Researcher: How does the starting design sit? It is an antibody Fv against a Bacillaceae transcription factor of the ArsR/SmtB family.

Target: MEQLKEAQLVFKALGEEKRVEIIRIVNAKREICIAELGPLVGMAQSRLSYHMKILLDTEIVRKEKRGTFSFYALNRDVLEAYLLSDTINHLLND

Starting design: VH: QVQLQQSGPGLVKPSQTLSLTCTVAGGSFEKIKNLRSWIRQPAGKGLEWIGRIFGTGIANYNPSLKSRVTISVDTSKNQFSLRLSSVTAEDTAVYYCARPSDEQNKFYYTIDVWGKGTTVTVSS VL: AIRMTQSPSSLSASVGDRVTITCQASQDINNYLNWYQQKPGKAPKLLIYVAKSLLTGVPSRFSGSGFGTDFTFTISSLQPEDIATYYCQQRYNKVKTFGQGTKLEIK

Predicted structure:
Amino acid sequence: MEQLKEAQLVFKALGEEKRVEIIRIVNAKREICIAELGPLVGMAQSRLSYHMKILLDTEIVRKEKRGTFSFYALNRDVLEAYLLSDTINHLLND
Amino acid sequence: QVQLQQSGPGLVKPSQTLSLTCTVAGGSFEKIKNLRSWIRQPAGKGLEWIGRIFGTGIANYNPSLKSRVTISVDTSKNQFSLRLSSVTAEDTAVYYCARPSDEQNKFYYTIDVWGKGTTVTVSS
Amino acid sequence: AIRMTQSPSSLSASVGDRVTITCQASQDINNYLNWYQQKPGKAPKLLIYVAKSLLTGVPSRFSGSGFGTDFTFTISSLQPEDIATYYCQQRYNKVKTFGQGTKLEIK
Repeated sequence: MEQLKEAQLVFKALGEEKRVEIIRIVNAKREICIAELGPLVGMAQSRLSYHMKILLDTEIVRKEKRGTFSFYALNRDVLEAYLLSDTINHLLND
Repeated sequence: QVQLQQSGPGLVKPSQTLSLTCTVAGGSFEKIKNLRSWIRQPAGKGLEWIGRIFGTGIANYNPSLKSRVTISVDTSKNQFSLRLSSVTAEDTAVYYCARPSDEQNKFYYTIDVWGKGTTVTVSS
Repeated sequence: AIRMTQSPSSLSASVGDRVTITCQASQDINNYLNWYQQKPGKAPKLLIYVAKSLLTGVPSRFSGSGFGTDFTFTISSLQPEDIATYYCQQRYNKVKTFGQGTKLEIK
């Protein structure tokens, strides 16, 4: 994949308001599973899974399996690769 | 398996520029958002983080070295380099390059692939 | 920059002892803390990330705990091969600072 296409996908992922809401909640919780995240963002699991796939494919969010459960956490280094620290702080914390 | 190969001169004169290169060898395609880091350790002393760079060109430096350090990346060659200007004897150290592995299912990126180190002596 | 203070700076213990090393951050770093082992003449080796998660292949006698500013690294039963210097590192912000190190010896 060309470097511009990689960057384009990250910025497109961040351009969706619901995905920004998701990463704010994931950041605040440090780590969270889908079952807990859905109610917090007000989203059915199928819609949530669609957005999580985009965040996973861009690596903005990482997944870790713990037995049969999957936990999701923010990959801050990916944001830092594209955004200045002040921009990230506003994105995540207002 | 990802490996780091370091190169550069081991002896540098005071007031000159120290220049080191690290090449990522083996493994799969490296993404431009993965970070690359430089760390140093004077003999008998602790580790000092120098800075990092992403393939995007965004870099961050230790404030104590910021005025003298430049890190650069050549993604086409899987290389990244350290330049440290105006060196003194206090810059004598082992210099390490490092990066996160591509290991799947990591919760966070970590620095867990280290080069073997290059001993750099600053001496007249 | 975030200062990382390790205690003690050096430590002697017997084989089989429980060894504890602490690391204190000058500000809240959440759980963004790594522990490294460095043997003489070698590059550091990551043991623990995000305060408590062991890297694959690291023996279970190693553990980590803590959140915020106070962190602990433990070897539950010291082995001869654990002679090394141990470092913490915060990765909370863009400047990734190390603690000053703890030299561990067998008495």

Modeller: All structures and outcomes here are computed predictions, not laboratory measurements. H: and L: mark the heavy and light chains, target residues have no prefix, and numbering is sequential along each chain.

CDR-H1 reaches Q3, E6 and E59, CDR-H2 covers the helix bearing A81 and Y82, and CDR-H3 lies against the strands around E64 and F71. H:R52, L:R91 and L:K96 form salt bridges with the acidic pair D77 and E80.

Researcher: The first step is H:G57V, at a CDR-H2 glycine with no steady target contact. What happens?

Modeller: Computed binding goes up, making this the incumbent, the design to beat. The pose shifts, valine rests against Q3, and its backbone and that of H:F54 hydrogen-bond to Q3. The branched side chain may steady the loop.

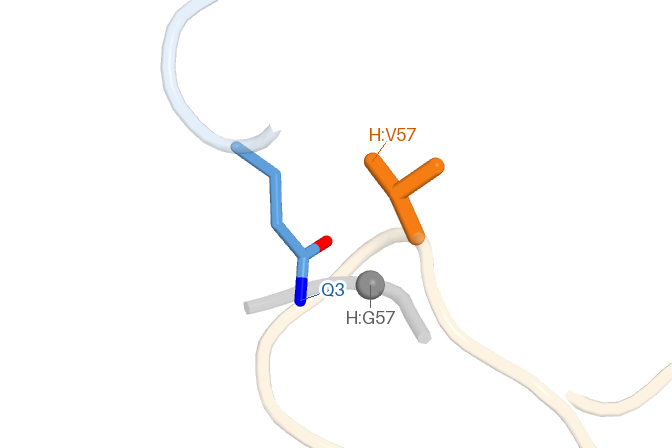
H:G57V near Q3, with the old binder laid onto the new pose; close-ups show old side chains gray, new ones orange and target residues blue. Throughout, dashed lines are the polar contacts of just the one model drawn; the text follows the consensus of the predictions, so the two can differ.

Researcher: And L:N93S, where the CDR-L3 asparagine only grazes E80 and S85?

Modeller: The modelled interface is about as good, so the incumbent stays. Serine is just as peripheral, suggesting neither polar side chain contributes much.

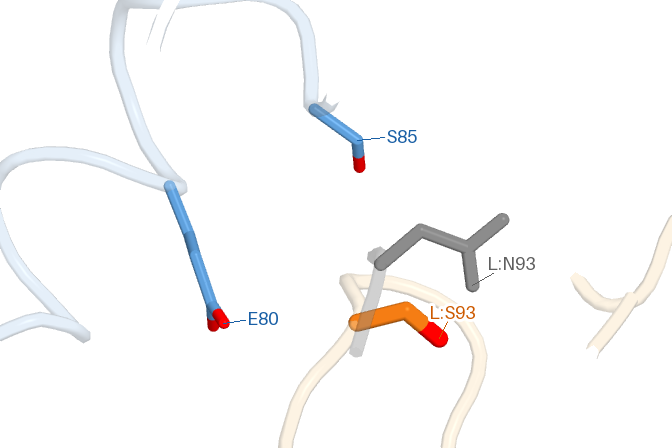
L:N93S with E80 and S85.

Researcher: Next, H:I32V with H:I58L. H:I32, in CDR-H1, touches R62 and bonds to E59 through its backbone; H:I58, in CDR-H2, touches Q3, A81 and Y82.

Modeller: Computed binding holds level, and neither is kept. Leucine, a similar hydrophobe, preserves the same contacts. Valine has no steady ones, so those of H:I32 seem dispensable.

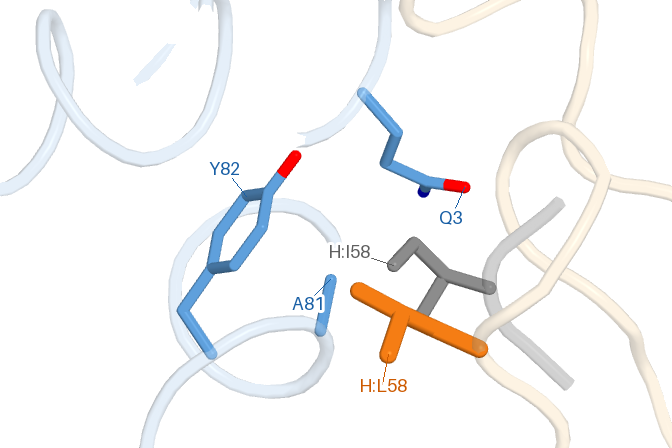
H:I58L with Q3, A81 and Y82.

Researcher: What about H:I32R, at that same isoleucine, with L:N31Y, at a CDR-L1 asparagine lacking steady contact?

Modeller: This design is predicted to bind far more tightly and becomes the incumbent. Arginine forms a salt bridge with E6, while tyrosine hydrogen-bonds to N27 and lies against R30. Charge pairing and added contact area could both help, but their shares cannot be separated.

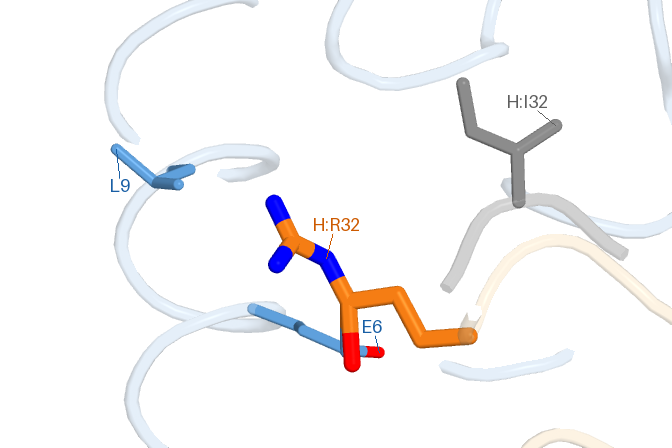
H:I32R with target E6 and L9, the old binder laid onto the new pose.

Researcher: L:Y92, in CDR-L3, leans on R76, bonds to it through the backbone and hydrogen-bonds to N89. How does L:Y92F fare?

Modeller: Predicted binding is essentially unchanged, and tyrosine stays. Phenylalanine keeps the R76 contacts and still touches N89, so the hydroxyl appears unnecessary.

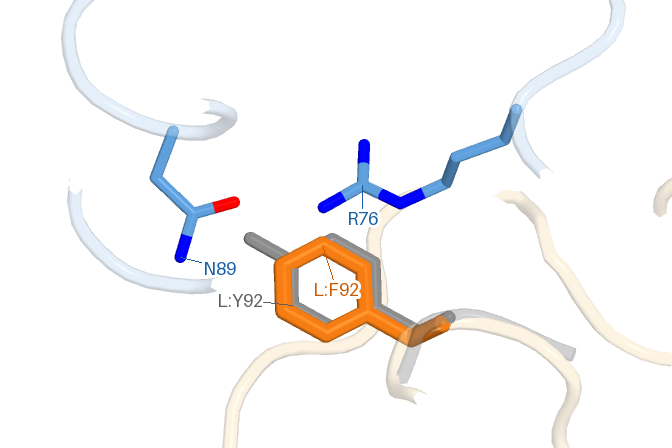
L:Y92F with R76 and N89.

Researcher: And H:G55A, at a CDR-H2 glycine that just brushes Q3?

Modeller: The modelled interface deteriorates, so glycine remains. Alanine also only brushes Q3, but H:F54, H:T56 and H:V57 lose their backbone bonds to it. The loop may need a backbone shape that glycine adopts more easily.

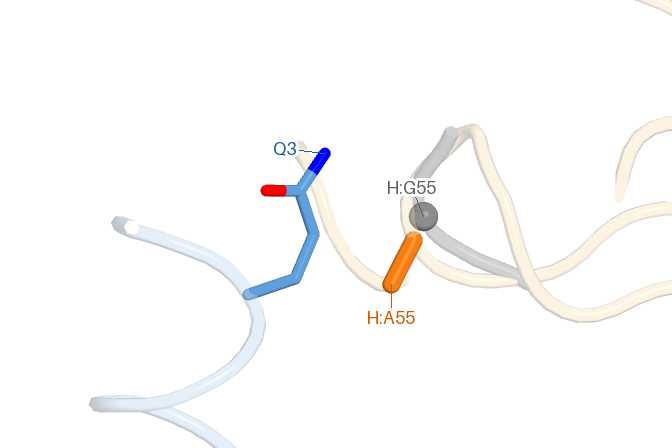
H:G55A beside Q3.

Researcher: In CDR-H3, H:F107 sits against E31, R62, K63, E64, F71 and A73. What does H:F107L do?

Modeller: Computed binding goes up, and leucine joins the incumbent. It covers much the same patch and adds a backbone hydrogen bond to E64, while H:N105 gains one to the K65 backbone. The smaller hydrophobe probably lets the loop settle closer to the strand.

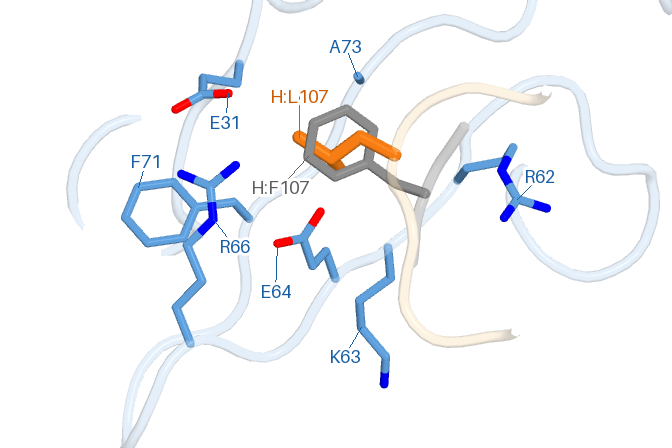
H:F107L among E31, R62, K63, E64, R66, F71 and A73.

Researcher: Now H:I58W with H:K106D. The isoleucine touches Q3 and Y82, and the CDR-H3 lysine's backbone bonds to R62.

Modeller: The pair is predicted to bind much more weakly and is dropped. Aspartate gains a salt bridge with R62, but tryptophan keeps only Y82, and backbone bonds to Q3 and K65 disappear. The bulky ring may displace CDR-H2, or the acid may suit nearby E64 poorly; either replacement could be responsible.

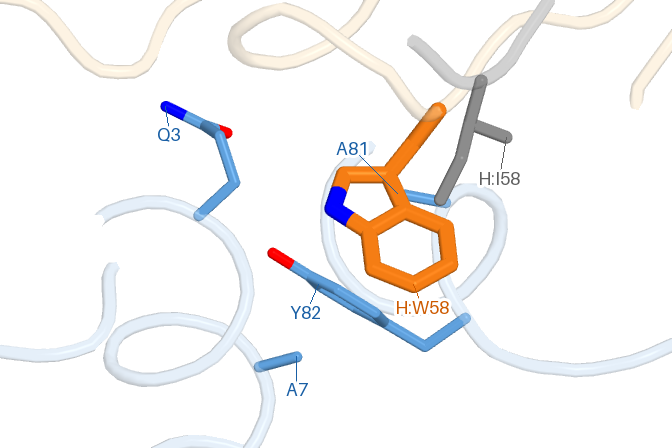
H:I58W with Q3, A7, A81 and Y82.

Researcher: What of H:L35I, where the CDR-H1 leucine rests against D77?

Modeller: Computed binding hardly moves, and the incumbent stands. Isoleucine, equal in size and similarly nonpolar, makes the same contact.

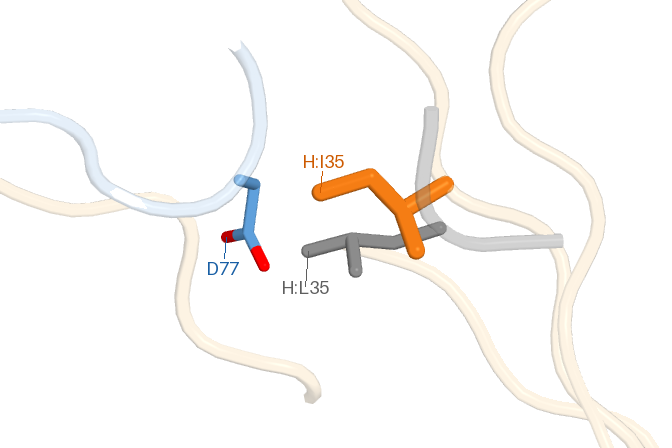
H:L35I beside D77.

Researcher: Then H:K106A with H:Y108F, both in CDR-H3? The lysine has its backbone bond to R62; the tyrosine touches A73 and hydrogen-bonds to the R30 backbone.

Modeller: Computed binding goes down, so both are discarded. Alanine scarcely reaches R62, and phenylalanine touches R30 and A73 but has no hydroxyl to bond with. Neighbouring bonds to E64 and K65 also go, suggesting a loosened loop, though neither replacement is isolated.

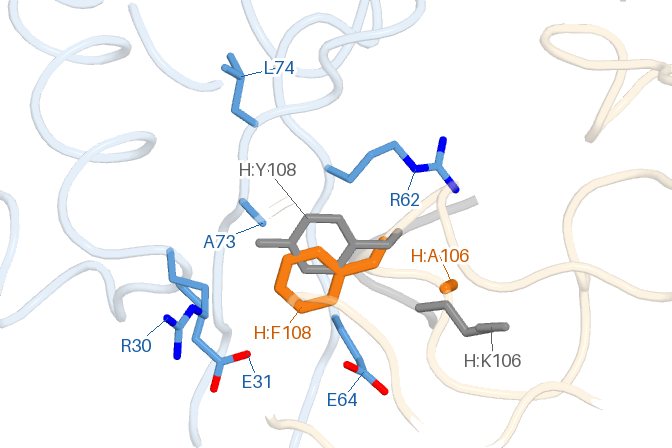
H:K106A and H:Y108F with target R30, E31, R62, E64, A73 and L74.

Researcher: H:L107 covers E31, K63, E64 and F71 through A73, with its backbone bonded to E64. How about H:L107A?

Modeller: The design is predicted to bind more weakly, and leucine stays. Alanine only skims R62 and E64. A methyl group is probably too small to fill this patch.

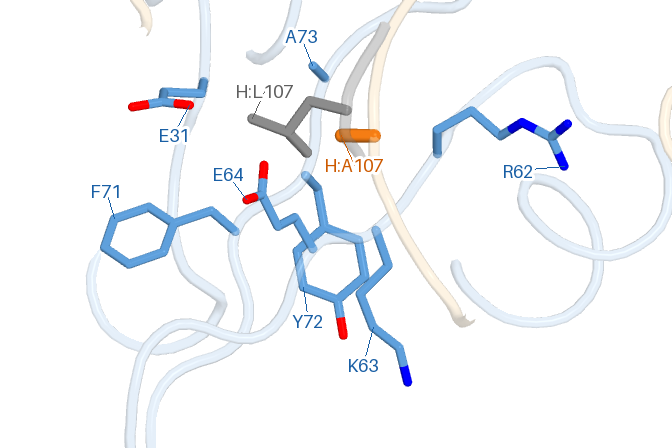
H:L107A with E31, R62, K63, E64, F71, Y72 and A73.

Researcher: In CDR-L1, L:Y32 hydrogen-bonds to N27 and lies against R76. What follows from L:Y32K?

Modeller: The modelled interface deteriorates sharply, leaving the incumbent in place. Lysine bonds to the backbone of target L74 but loses both original contacts, and H:N105 lets go of E64 and K65. Trading a flat ring for a positive charge near R76 is a likely cause.

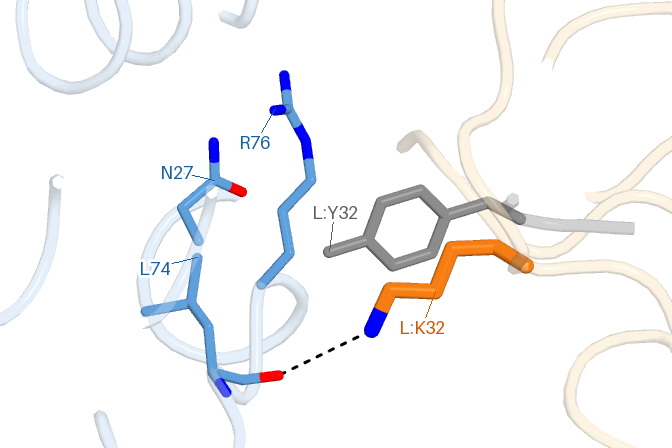
L:Y32K with target N27, L74 and R76.

Researcher: And H:F54L? This CDR-H2 phenylalanine touches E80 and A81, and its backbone bonds to Q3.

Modeller: There is no real change in computed binding, so phenylalanine is retained. Leucine lies against D77 and V78 instead, and the backbone bonds from H:F54 and H:V57 to Q3 go. Either hydrophobe seems to serve, and those bonds alone evidently don't decide the outcome.

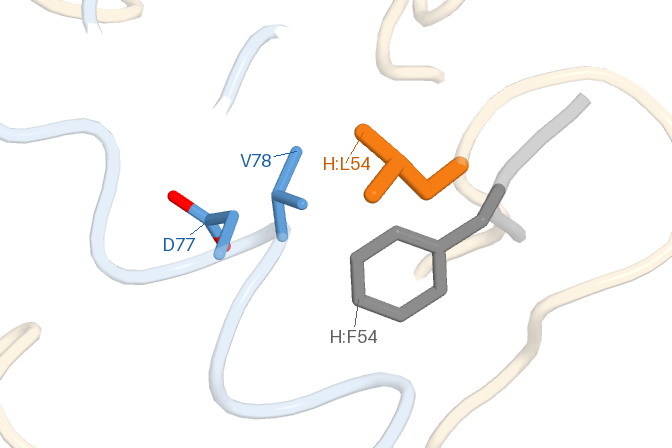
H:F54L with D77 and V78, the old binder laid onto the new pose.

Researcher: What does H:Y108R do, given the tyrosine's contact with A73 and bond to the R30 backbone?

Modeller: The modelled interface comes out about even, and the incumbent carries on. Arginine hydrogen-bonds to the backbones of target R30 and L74. A long hydrogen-bond donor can apparently stand in for the ring.

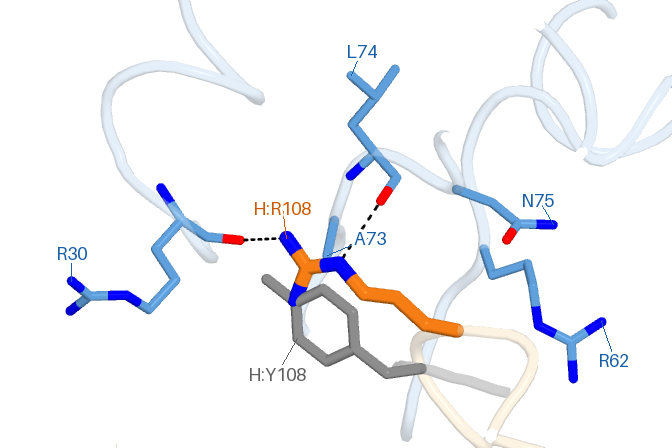
H:Y108R with target R30, R62, A73, L74 and N75.

Researcher: Next is H:L107P, replacing the leucine that spans E31, E64 and F71.

Modeller: Computed binding goes down, and proline is set aside. It makes only glancing contact with E64. Like alanine, it probably lacks the reach, and it also has no backbone NH to donate.

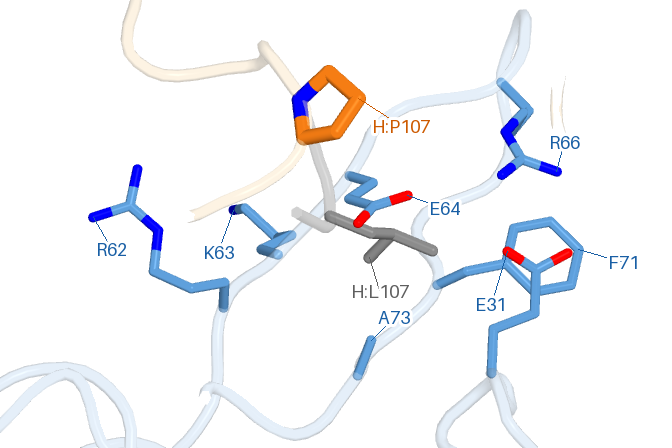
H:L107P with E31, R62, K63, E64, R66, F71 and A73.

Researcher: How about H:L35R with L:Y92E? The leucine touches D77, and the tyrosine engages R76 and N89.

Modeller: Together they are predicted to bind more weakly, so neither goes forward. Glutamate forms a salt bridge with R76, while arginine touches D77 without forming one, and H:N105 loses E64 and K65. Stripping water from the new charges may cost more than it returns, but which replacement matters is unclear.

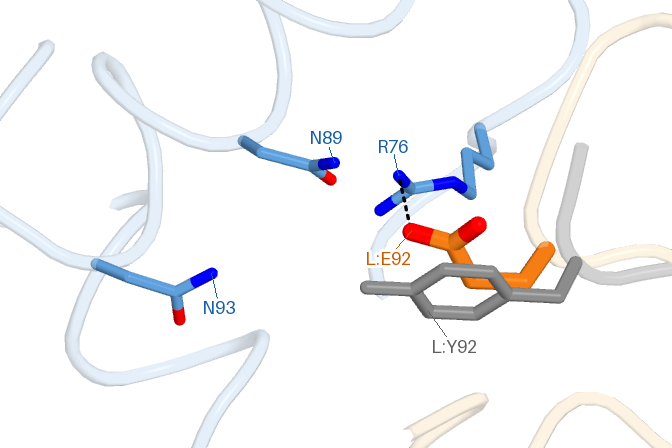
L:Y92E with target R76, N89 and N93.

Researcher: L:Y31 now bonds to the N27 backbone and rests against R30. What about L:Y31L?

Modeller: Predicted binding stays about the same, as does the incumbent. Leucine keeps the R30 contact without the hydrogen bond, suggesting that covering R30 matters more.

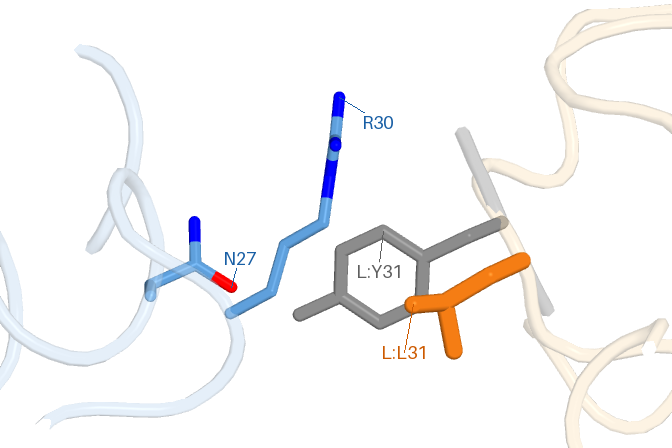
L:Y31L with N27 and R30.

Researcher: And H:L35I with L:Y31W, replacing the leucine at D77 and the tyrosine at N27 and R30?

Modeller: The modelled interface improves, and both enter the incumbent. Isoleucine still touches D77, while tryptophan spreads across K29 and R30. Since H:L35I alone made no difference, tryptophan probably drives the gain, its broad ring suiting those long basic side chains.

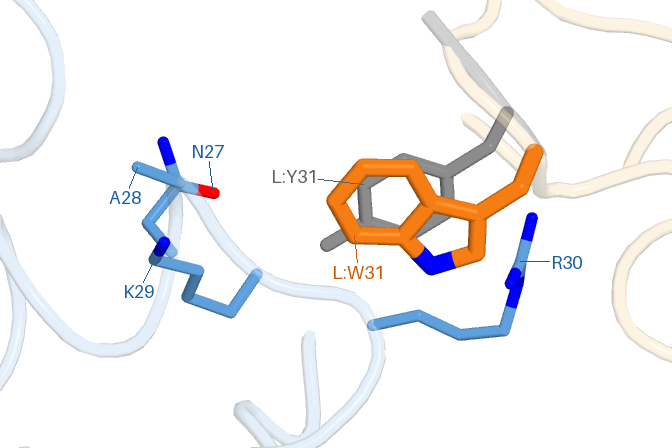
L:Y31W with N27, A28, K29 and R30.

Researcher: Which design is best overall?

Modeller: That last one, carrying H:I32R, H:L35I, H:G57V, H:F107L and L:N31W. It is predicted to bind far more tightly than the start, with a confidently modelled interface.

Final design: VH: QVQLQQSGPGLVKPSQTLSLTCTVAGGSFEKRKNIRSWIRQPAGKGLEWIGRIFGTVIANYNPSLKSRVTISVDTSKNQFSLRLSSVTAEDTAVYYCARPSDEQNKLYYTIDVWGKGTTVTVSS VL: AIRMTQSPSSLSASVGDRVTITCQASQDINWYLNWYQQKPGKAPKLLIYVAKSLLTGVPSRFSGSGFGTDFTFTISSLQPEDIATYYCQQRYNKVKTFGQGTKLEIK

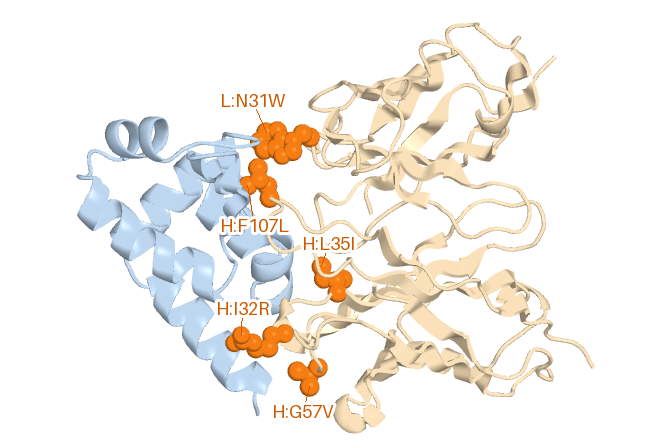
The final complex, target pale blue and binder pale orange, with side chains that differ from the start as orange spheres.

Researcher: So what does this target want from a binder?

Modeller: The predictions favor a medium-sized hydrophobe, H:L107, on the patch around E64 and F71, and aromatics in CDR-L1: L:W31 across K29 and R30, and L:Y32 against R76. At Q3 they favor H:G55 and H:V57, with an aliphatic residue at H:58. H:R32 near E6 belongs to a successful pair, though its own share is unknown. H:R52, L:R91 and L:K96 complement D77 and E80, but no step tests them.

The predictions disfavor alanine or proline at H:107, alanine at H:55 and lysine at L:32. More tentatively, avoid tryptophan at H:58, removing the lysine at H:106, and charges at H:35 or L:92, all seen only in paired replacements. A new salt bridge does not by itself ensure tighter predicted binding; fitting the surface while keeping the loops seated appears to matter more.